The surface this antibody covered was mostly helical, with tyrosines and a methionine set among glutamines and positively charged side chains. It belonged to an RNA polymerase sigma-70 region 2 domain-containing protein from Bacteroidota. None of these antibodies was made or assayed, so every structure and outcome here is a computed prediction.

The target: MSYNSRYHHTAVQLQEEHLIIEAAKADPNNFAPLYDKYYKQIFGYLYQRMEDKDTAFDLTSQVFLKALTNLSKYEFKGVPFASWLYRIAHSELMQLFREQKINVVSMRILAT

The starting antibody Fv: VH: EVQLVESGGGLVQPGGSLRLSCAASGFTISSNIMSWVRQAPGKGLEWVSVIYLESGTEYADSVKGRFTISRHNSKNTLYLQMNSLRAEDTAVYYCARDGKKGLVWGQGTTVTVSS VL: DIVMTQSPSFLSASVGDRVTITCRASQGIDSYLAWYQQKPGKAPKLLIYAADRLQSGVPSRFSGSGSGTEFTLTISSLQPEDFATYYCQQEYDLFPTTFGQGTKLEIK

Co-folded model of the target and the binder:
Amino acid sequence: MSYNSRYHHTAVQLQEEHLIIEAAKADPNNFAPLYDKYYKQIFGYLYQRMEDKDTAFDLTSQVFLKALTNLSKYEFKGVPFASWLYRIAHSELMQLFREQKINVVSMRILAT
Amino acid sequence: EVQLVESGGGLVQPGGSLRLSCAASGFTISSNIMSWVRQAPGKGLEWVSVIYLESGTEYADSVKGRFTISRHNSKNTLYLQMNSLRAEDTAVYYCARDGKKGLVWGQGTTVTVSS
Amino acid sequence: DIVMTQSPSFLSASVGDRVTITCRASQGIDSYLAWYQQKPGKAPKLLIYAADRLQSGVPSRFSGSGSGTEFTLTISSLQPEDFATYYCQQEYDLFPTTFGQGTKLEIK
């Protein structure tokens, strides 16, 4: 039996997050605590990979919009909520890079 | 100037436990995605676990429930707690930083699980 | 999981040779592929990222190409220090990230 109160608070925090996620699935107005908890780290991830602050801000907003609109599809199947958010962020980053590559190719064709 | 130095490897019996450490310098661990990757003798590279910037962890199926990744921010140190060790966990364990330019690796620490 | 398959698994070559190693992904991974070099008893070292971007400090005889499912690492003129095992890694999935089984390059 453990006397570690940190462990107890961590378990309570995980259960609280699950309840918040379910509440947000039922009513998008309950999403704010998830946004507040994860915004900084998702922005940090994107900014490190882009080095353009304004684009990182825009992409972070798109990540959370996607998360909110697809929240009903989130199921814990060994992928914690934080990990699901990072996967969305990764997907948005890859999509942006694909769009940039397409634009570059088009510009080369037109320049001749 | 980025360095990752692993330690804590050794010989342990099946069912035993070990805690690996990875001391980082030249960057802040808490601002980076960090992974453990292992290599069994004569074999290829296998991802083991990841910890994200502030929260969130993932594990390979082969170690889930037995291994725990964590970090100590003021010590700038990453950890891997390995419990219920099996012979197939024998490997060199690398600490790695995930960034926009692939992985930056430590030097590795050897774990041998043998009777 | 995205399976990465390297070809050949073993390659014997002489100093000065042009060497080509291929890596095939089980699905499209765009250009999200890295190449690593590993010498015995040492950690892997990044050579190429984003399929064709040379890492700082890596000699220009190394080059990468490809996109989608087929990728190539080329050493234009093999040097004695290039005898090592080479791994590709897909960076398309965040985790699990997966590696090719390796290509051991030995001196003929």

Numbering runs sequentially along each chain, rather than by an antibody scheme. Antibody positions are marked heavy-chain or light-chain, and all other residues are the target's.

The first design combined heavy-chain G99T with light-chain E91R and Y92E. The glycine had grazed Arg49, while both light-chain residues hydrogen-bonded to His90 through the backbone. Predicted affinity increased, and all three mutations were carried forward. The His90 bonds survived, and light-chain Glu92 added a salt bridge to Arg98. That pairing may have outweighed the placement of light-chain Arg91 near the like-charged Arg49, though no mutation was tried alone. The threonine still only grazed Arg49.

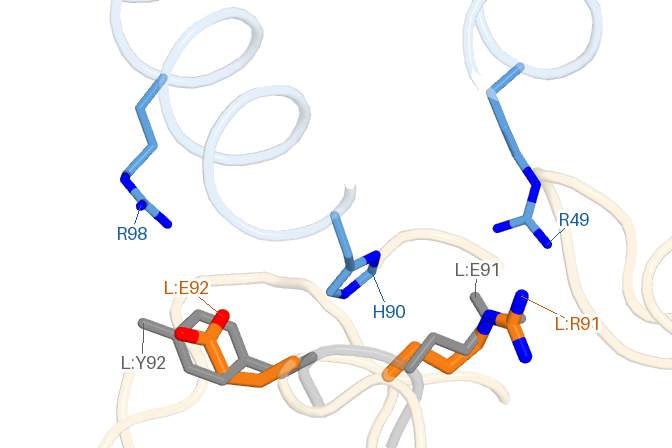
Light-chain Y92E and E91R with Arg49, His90 and Arg98, showing old side chains in gray, new ones in orange and target residues in blue. These views use one predicted model apiece and draw its polar contacts as dashes; the description keeps to bonds found in a majority of the models.

Next came heavy-chain I33Y, L53V and G56M. The isoleucine had rested on Tyr45, the leucine had packed against Gly44 and Tyr45 with a backbone bond to Tyr86, and the glycine had brushed Ala82. Predicted affinity fell sharply relative to the best design so far. The model found no convincing placement, leaving no contacts to interpret, but resizing two nonpolar side chains around Tyr45 may have spoiled their fit.

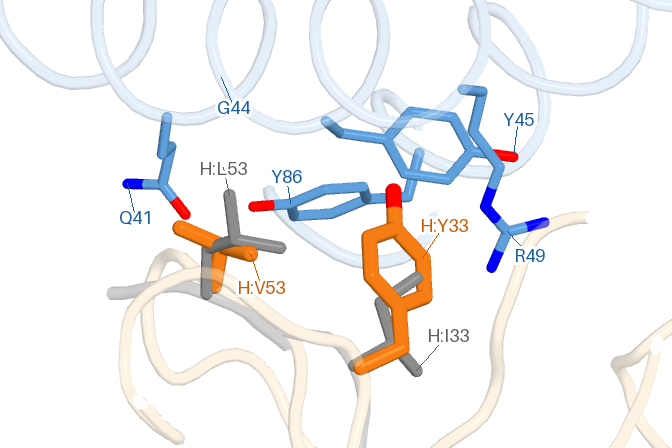
Heavy-chain L53V and I33Y, overlaid on the earlier pose, near Gly44, Tyr45 and Tyr86.

Heavy-chain G56R, D98H and K100Y replaced that same glycine and two charged CDR-H3 residues. The aspartate had formed a salt bridge and backbone bond with Arg49, and the lysine had lain against Arg49 while pairing with Glu51. This design was less likely to bind, by the model. It docked differently, with the new arginine at Asp54, Phe57 and Asp58, the histidine on Leu65, and the tyrosine on Lys25, Leu71 and Ser72. Removing two complementary charges probably weakened the original site's hold.

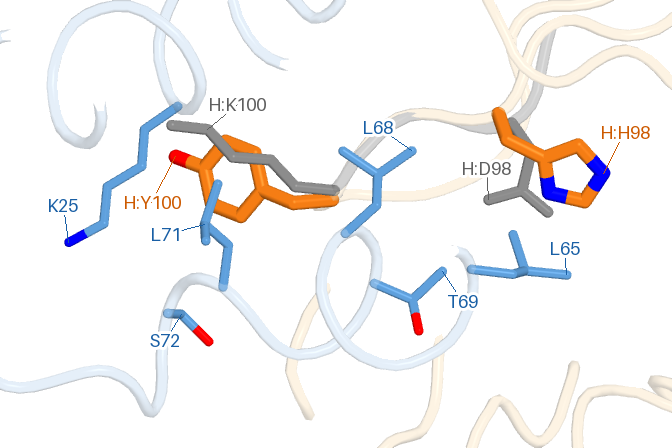
Heavy-chain K100Y and D98H, with the old binder laid onto the new pose, near Lys25, Leu65, Leu71 and Ser72.

Heavy-chain N32H changed an asparagine hydrogen-bonded to Gln48, and light-chain L94I changed a leucine lying across Tyr86 and His90. The pair was expected to reduce affinity. The histidine touched Gln48 without the hydrogen bond, and the isoleucine reached only His90. Either loss could explain the result, and new packing of light-chain Phe95 on Arg87 apparently did not compensate.

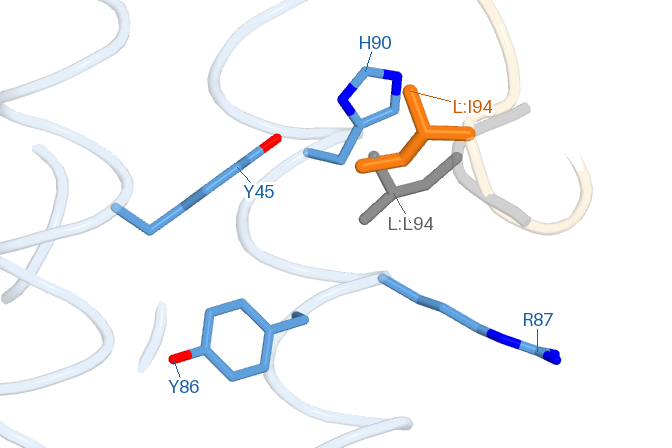
Light-chain L94I with Tyr86, Arg87 and His90.

Another design paired heavy-chain E58Y with light-chain D30G. The glutamate had packed on Ser83 and formed a salt bridge with Arg87, while the aspartate had paired with Arg98. The model rated it far less likely to bind and could not position it reliably. Taking two acids away from a positively charged surface was the likely cause.

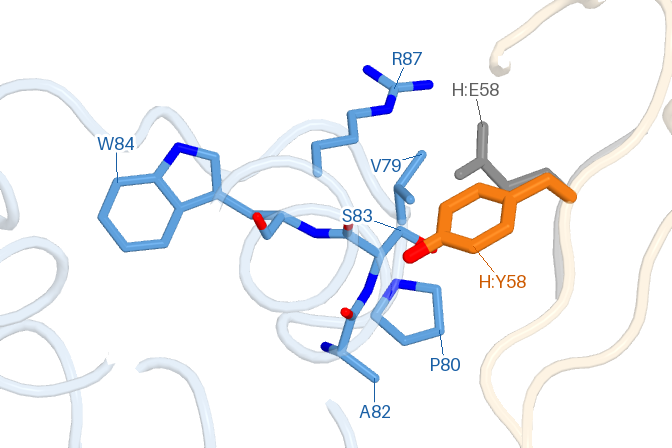
Heavy-chain E58Y, overlaid on the earlier pose, near Ser83 and Arg87.

Heavy-chain S31Q and E54D were then tried with light-chain F95Y. The serine's backbone had bonded to Gln48, the glutamate had rested on Gln41, and the phenylalanine's backbone had bonded to Arg87. Predicted affinity decreased steeply. With no trustworthy pose, the contacts offered no explanation for why these modest chemical changes cost so much.

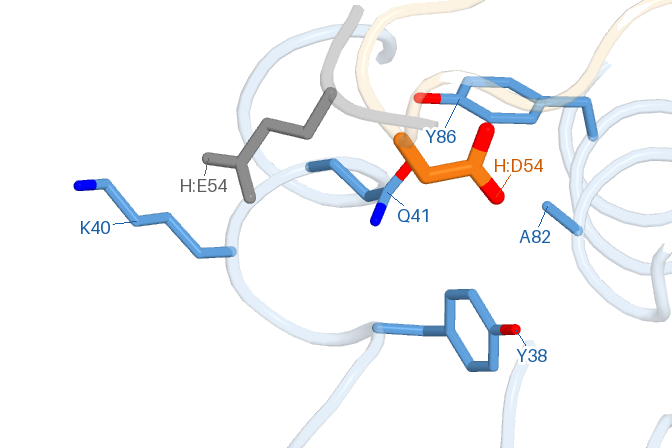
Heavy-chain E54D, overlaid on the earlier pose, near Lys40 and Gln41.

Heavy-chain L53S and E58D, together with light-chain R91K, altered the leucine on Gly44 and Tyr45, the glutamate paired with Arg87, and the arginine whose backbone bonded to His90. These mutations were expected to reduce affinity greatly, and the binding arrangement became uncertain. Serine offers little nonpolar surface, and aspartate keeps glutamate's charge with less reach, so either might have loosened the interface.

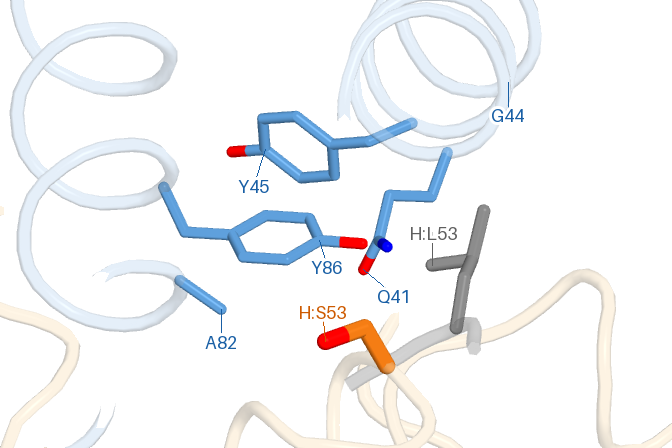
Heavy-chain L53S, overlaid on the earlier pose, near Gly44, Tyr45 and Tyr86.

The following design joined heavy-chain S31D to light-chain Y32F. The serine had made its backbone bond to Gln48, while the tyrosine had packed on Met94 and hydrogen-bonded to that residue's backbone. The result was more likely to bind, by the model, and became the best design so far. The aspartate preserved the Gln48 bond. The phenylalanine gave up the hydrogen bond but packed against Met94, Phe97 and Arg98, suggesting that a ring without a hydroxyl could settle more fully onto this patch.

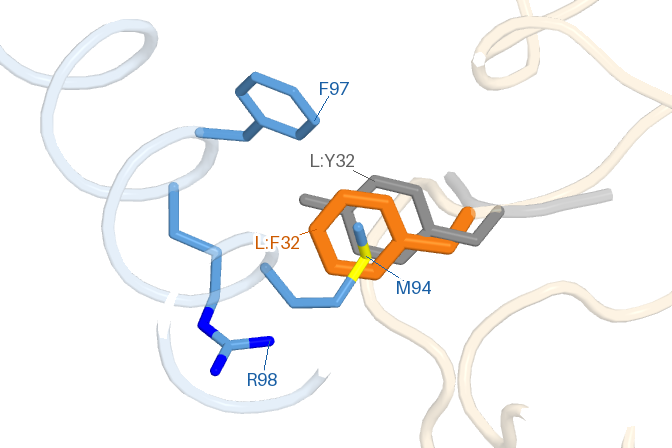
Light-chain Y32F with Met94, Phe97 and Arg98.

On that background, heavy-chain S55G removed a side chain from a residue hydrogen-bonded to Gln41, and light-chain D30S replaced an aspartate now packed on Arg98. Predicted affinity decreased. The new serine still touched Arg98, but the glycine made no lasting contact. Losing the Gln41 bonds, a negative charge, or both probably accounted for the drop.

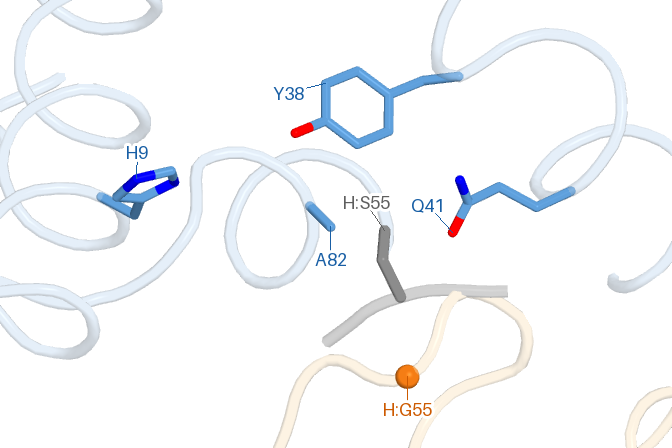
Heavy-chain S55G with Tyr38 and Gln41.

Heavy-chain D31N and S55D came with light-chain D93R, at positions that had bonded to Gln48, bonded to Gln41 and skimmed His90, respectively. Predicted affinity was essentially unchanged, and the mutations were not kept. Those contacts all persisted, and the new aspartate also packed on Tyr38. The Gln48 bond ran through the backbone, which may explain why it survived another side-chain swap.

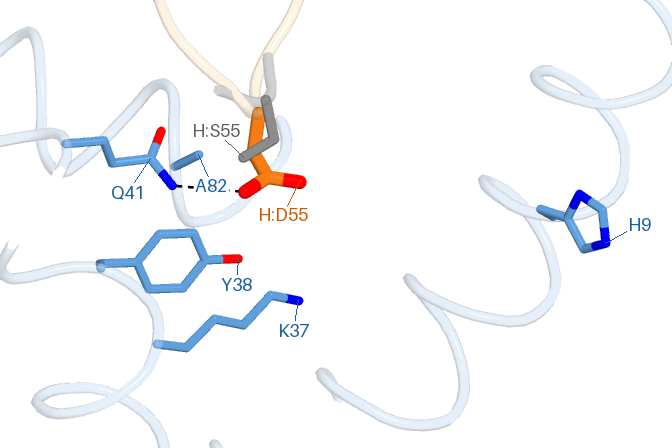
Heavy-chain S55D with Lys37, Tyr38 and Gln41.

Heavy-chain Y52V and E58L exchanged the tyrosine lying on Ser83 and Tyr86, and the glutamate at Ser83 and Arg87, for aliphatic residues. By the model, binding became much less likely. The pose shifted, the valine retained only Tyr86, and the leucine had no stable partner. Extra packing by heavy-chain Leu53 and light-chain Phe95 seemed a poor substitute for the Ser83 contacts and the salt bridge.

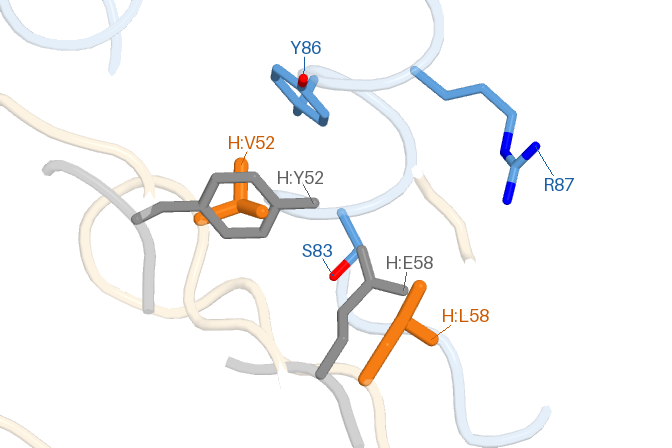
Heavy-chain Y52V and E58L with Ser83, Tyr86 and Arg87.

Light-chain F32L and F95L replaced two aromatic rings. The first had covered Met94, Phe97 and Arg98, and the second belonged to the residue backbone-bonded to Arg87. A large decrease in predicted affinity followed, with no dependable pose. Leucine may have been too small for the Met94 patch, but this design could not separate the two changes.

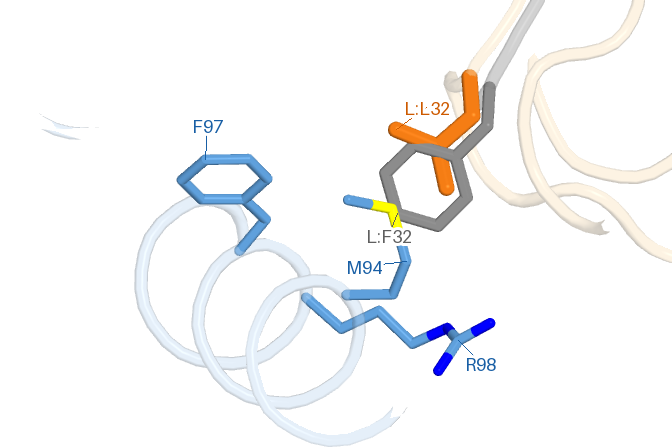
Light-chain F32L, overlaid on the earlier pose, near Met94, Phe97 and Arg98.

Light-chain F32L appeared again, alongside light-chain S31R and heavy-chain S55N. Besides the ring on the Met94 patch, this changed serines hydrogen-bonded to Lys101 and Gln41, respectively. The combination was expected to reduce affinity substantially. In a shifted pose, the leucine touched only Met94, the arginine found no steady partner, and the asparagine moved to His9. Light-chain Asp30 also left Arg98, and a backbone bond to Arg49 passed from heavy-chain Asp98 to heavy-chain Thr99. Reduced packing and a positive charge introduced near Lys101 could both have contributed.

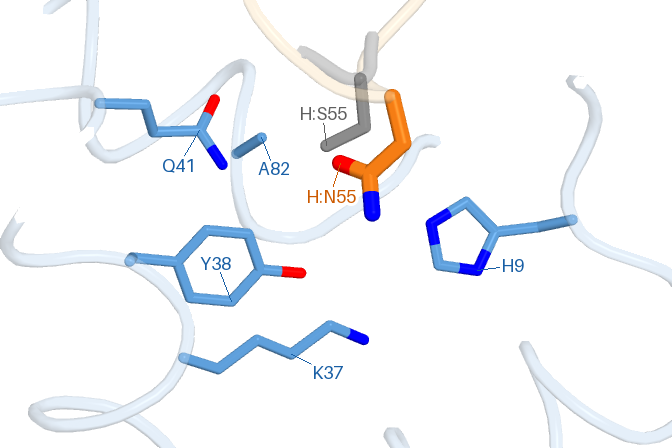
Heavy-chain S55N with His9, Tyr38 and Gln41.

Heavy-chain E58S and light-chain D93M changed the glutamate paired with Arg87 and an aspartate that only skimmed His90. Predicted affinity dropped a long way, and the model could not settle on a placement. Suspicion fell mainly on the glutamate, since the light-chain position had earlier accepted arginine in a design of similar standing.

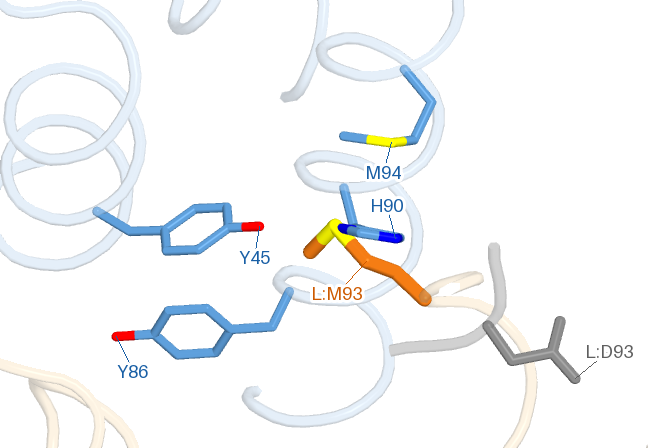
Light-chain D93M, overlaid on the earlier pose, near His90 and Met94.

Heavy-chain S55E was combined with light-chain F95L and T97L. The serine had hydrogen-bonded to Gln41, the phenylalanine's backbone had bonded to Arg87, and the threonine had no regular target contact. This set was expected to enhance affinity and was kept. The glutamate retained the backbone bond to Gln41 and packed on Lys37, where its length and charge plausibly helped. Light-chain Leu95 only brushed Arg87, and light-chain Leu97 stayed clear of the target. Elsewhere, heavy-chain Leu53 gained packing on Gln41 and light-chain Asp30 paired with Lys101, so no single mutation could take the credit. Still, tolerance of light-chain F95L here pointed to light-chain F32L as the likelier problem when those two were combined.

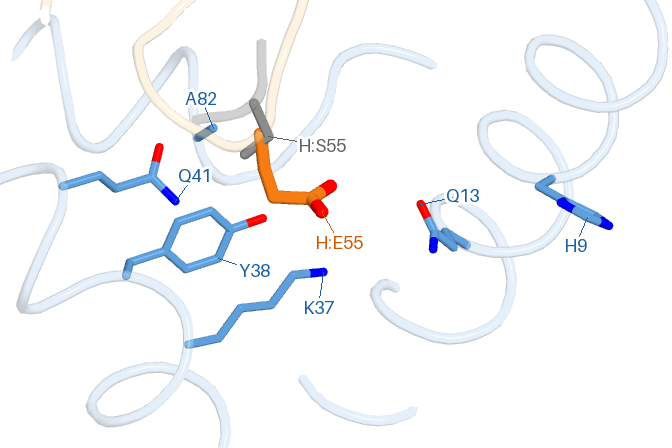
Heavy-chain S55E with Lys37, Tyr38 and Gln41.

That design was the best overall, with a confidently modelled interface and much higher predicted affinity than the start. It carried heavy-chain S31D, S55E and G99T, plus light-chain Y32F, E91R, Y92E, F95L and T97L.

Its sequence: VH: EVQLVESGGGLVQPGGSLRLSCAASGFTISDNIMSWVRQAPGKGLEWVSVIYLEEGTEYADSVKGRFTISRHNSKNTLYLQMNSLRAEDTAVYYCARDTKKGLVWGQGTTVTVSS VL: DIVMTQSPSFLSASVGDRVTITCRASQGIDSFLAWYQQKPGKAPKLLIYAADRLQSGVPSRFSGSGSGTEFTLTISSLQPEDFATYYCQQREDLLPLTFGQGTKLEIK

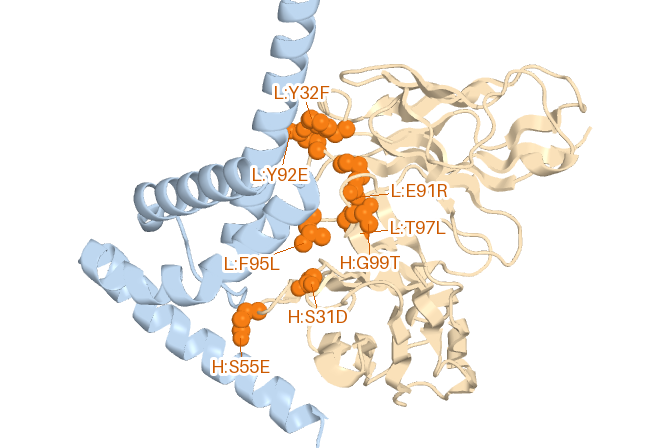
The whole final complex, with the target in pale blue, the binder in pale orange and side chains that differ from the start as orange spheres.

For this target, the predictions favored acids facing its positive charges: heavy-chain Glu58 at Arg87, heavy-chain Asp98 at Arg49, heavy-chain Glu55 beside Lys37, and light-chain Glu92 and Asp30 at Arg98 and Lys101. Heavy-chain Lys100 supplied the opposite charge for Glu51. They also favored well-fitted packing, with heavy-chain Ile33, Tyr52 and Leu53 around Tyr45 and Tyr86, light-chain Leu94 across Tyr86 and His90, and light-chain Phe32 on Met94 and Phe97. Hydrogen bonds to Gln41, Gln48 and His90, many through the backbone, completed the interface.

The predictions argued against stripping those charges or resizing the packing residues. Above all, every design that replaced heavy-chain Glu58, even with aspartate, or put leucine at light-chain position 32 fared far worse in the model, although each of these changes came with other mutations.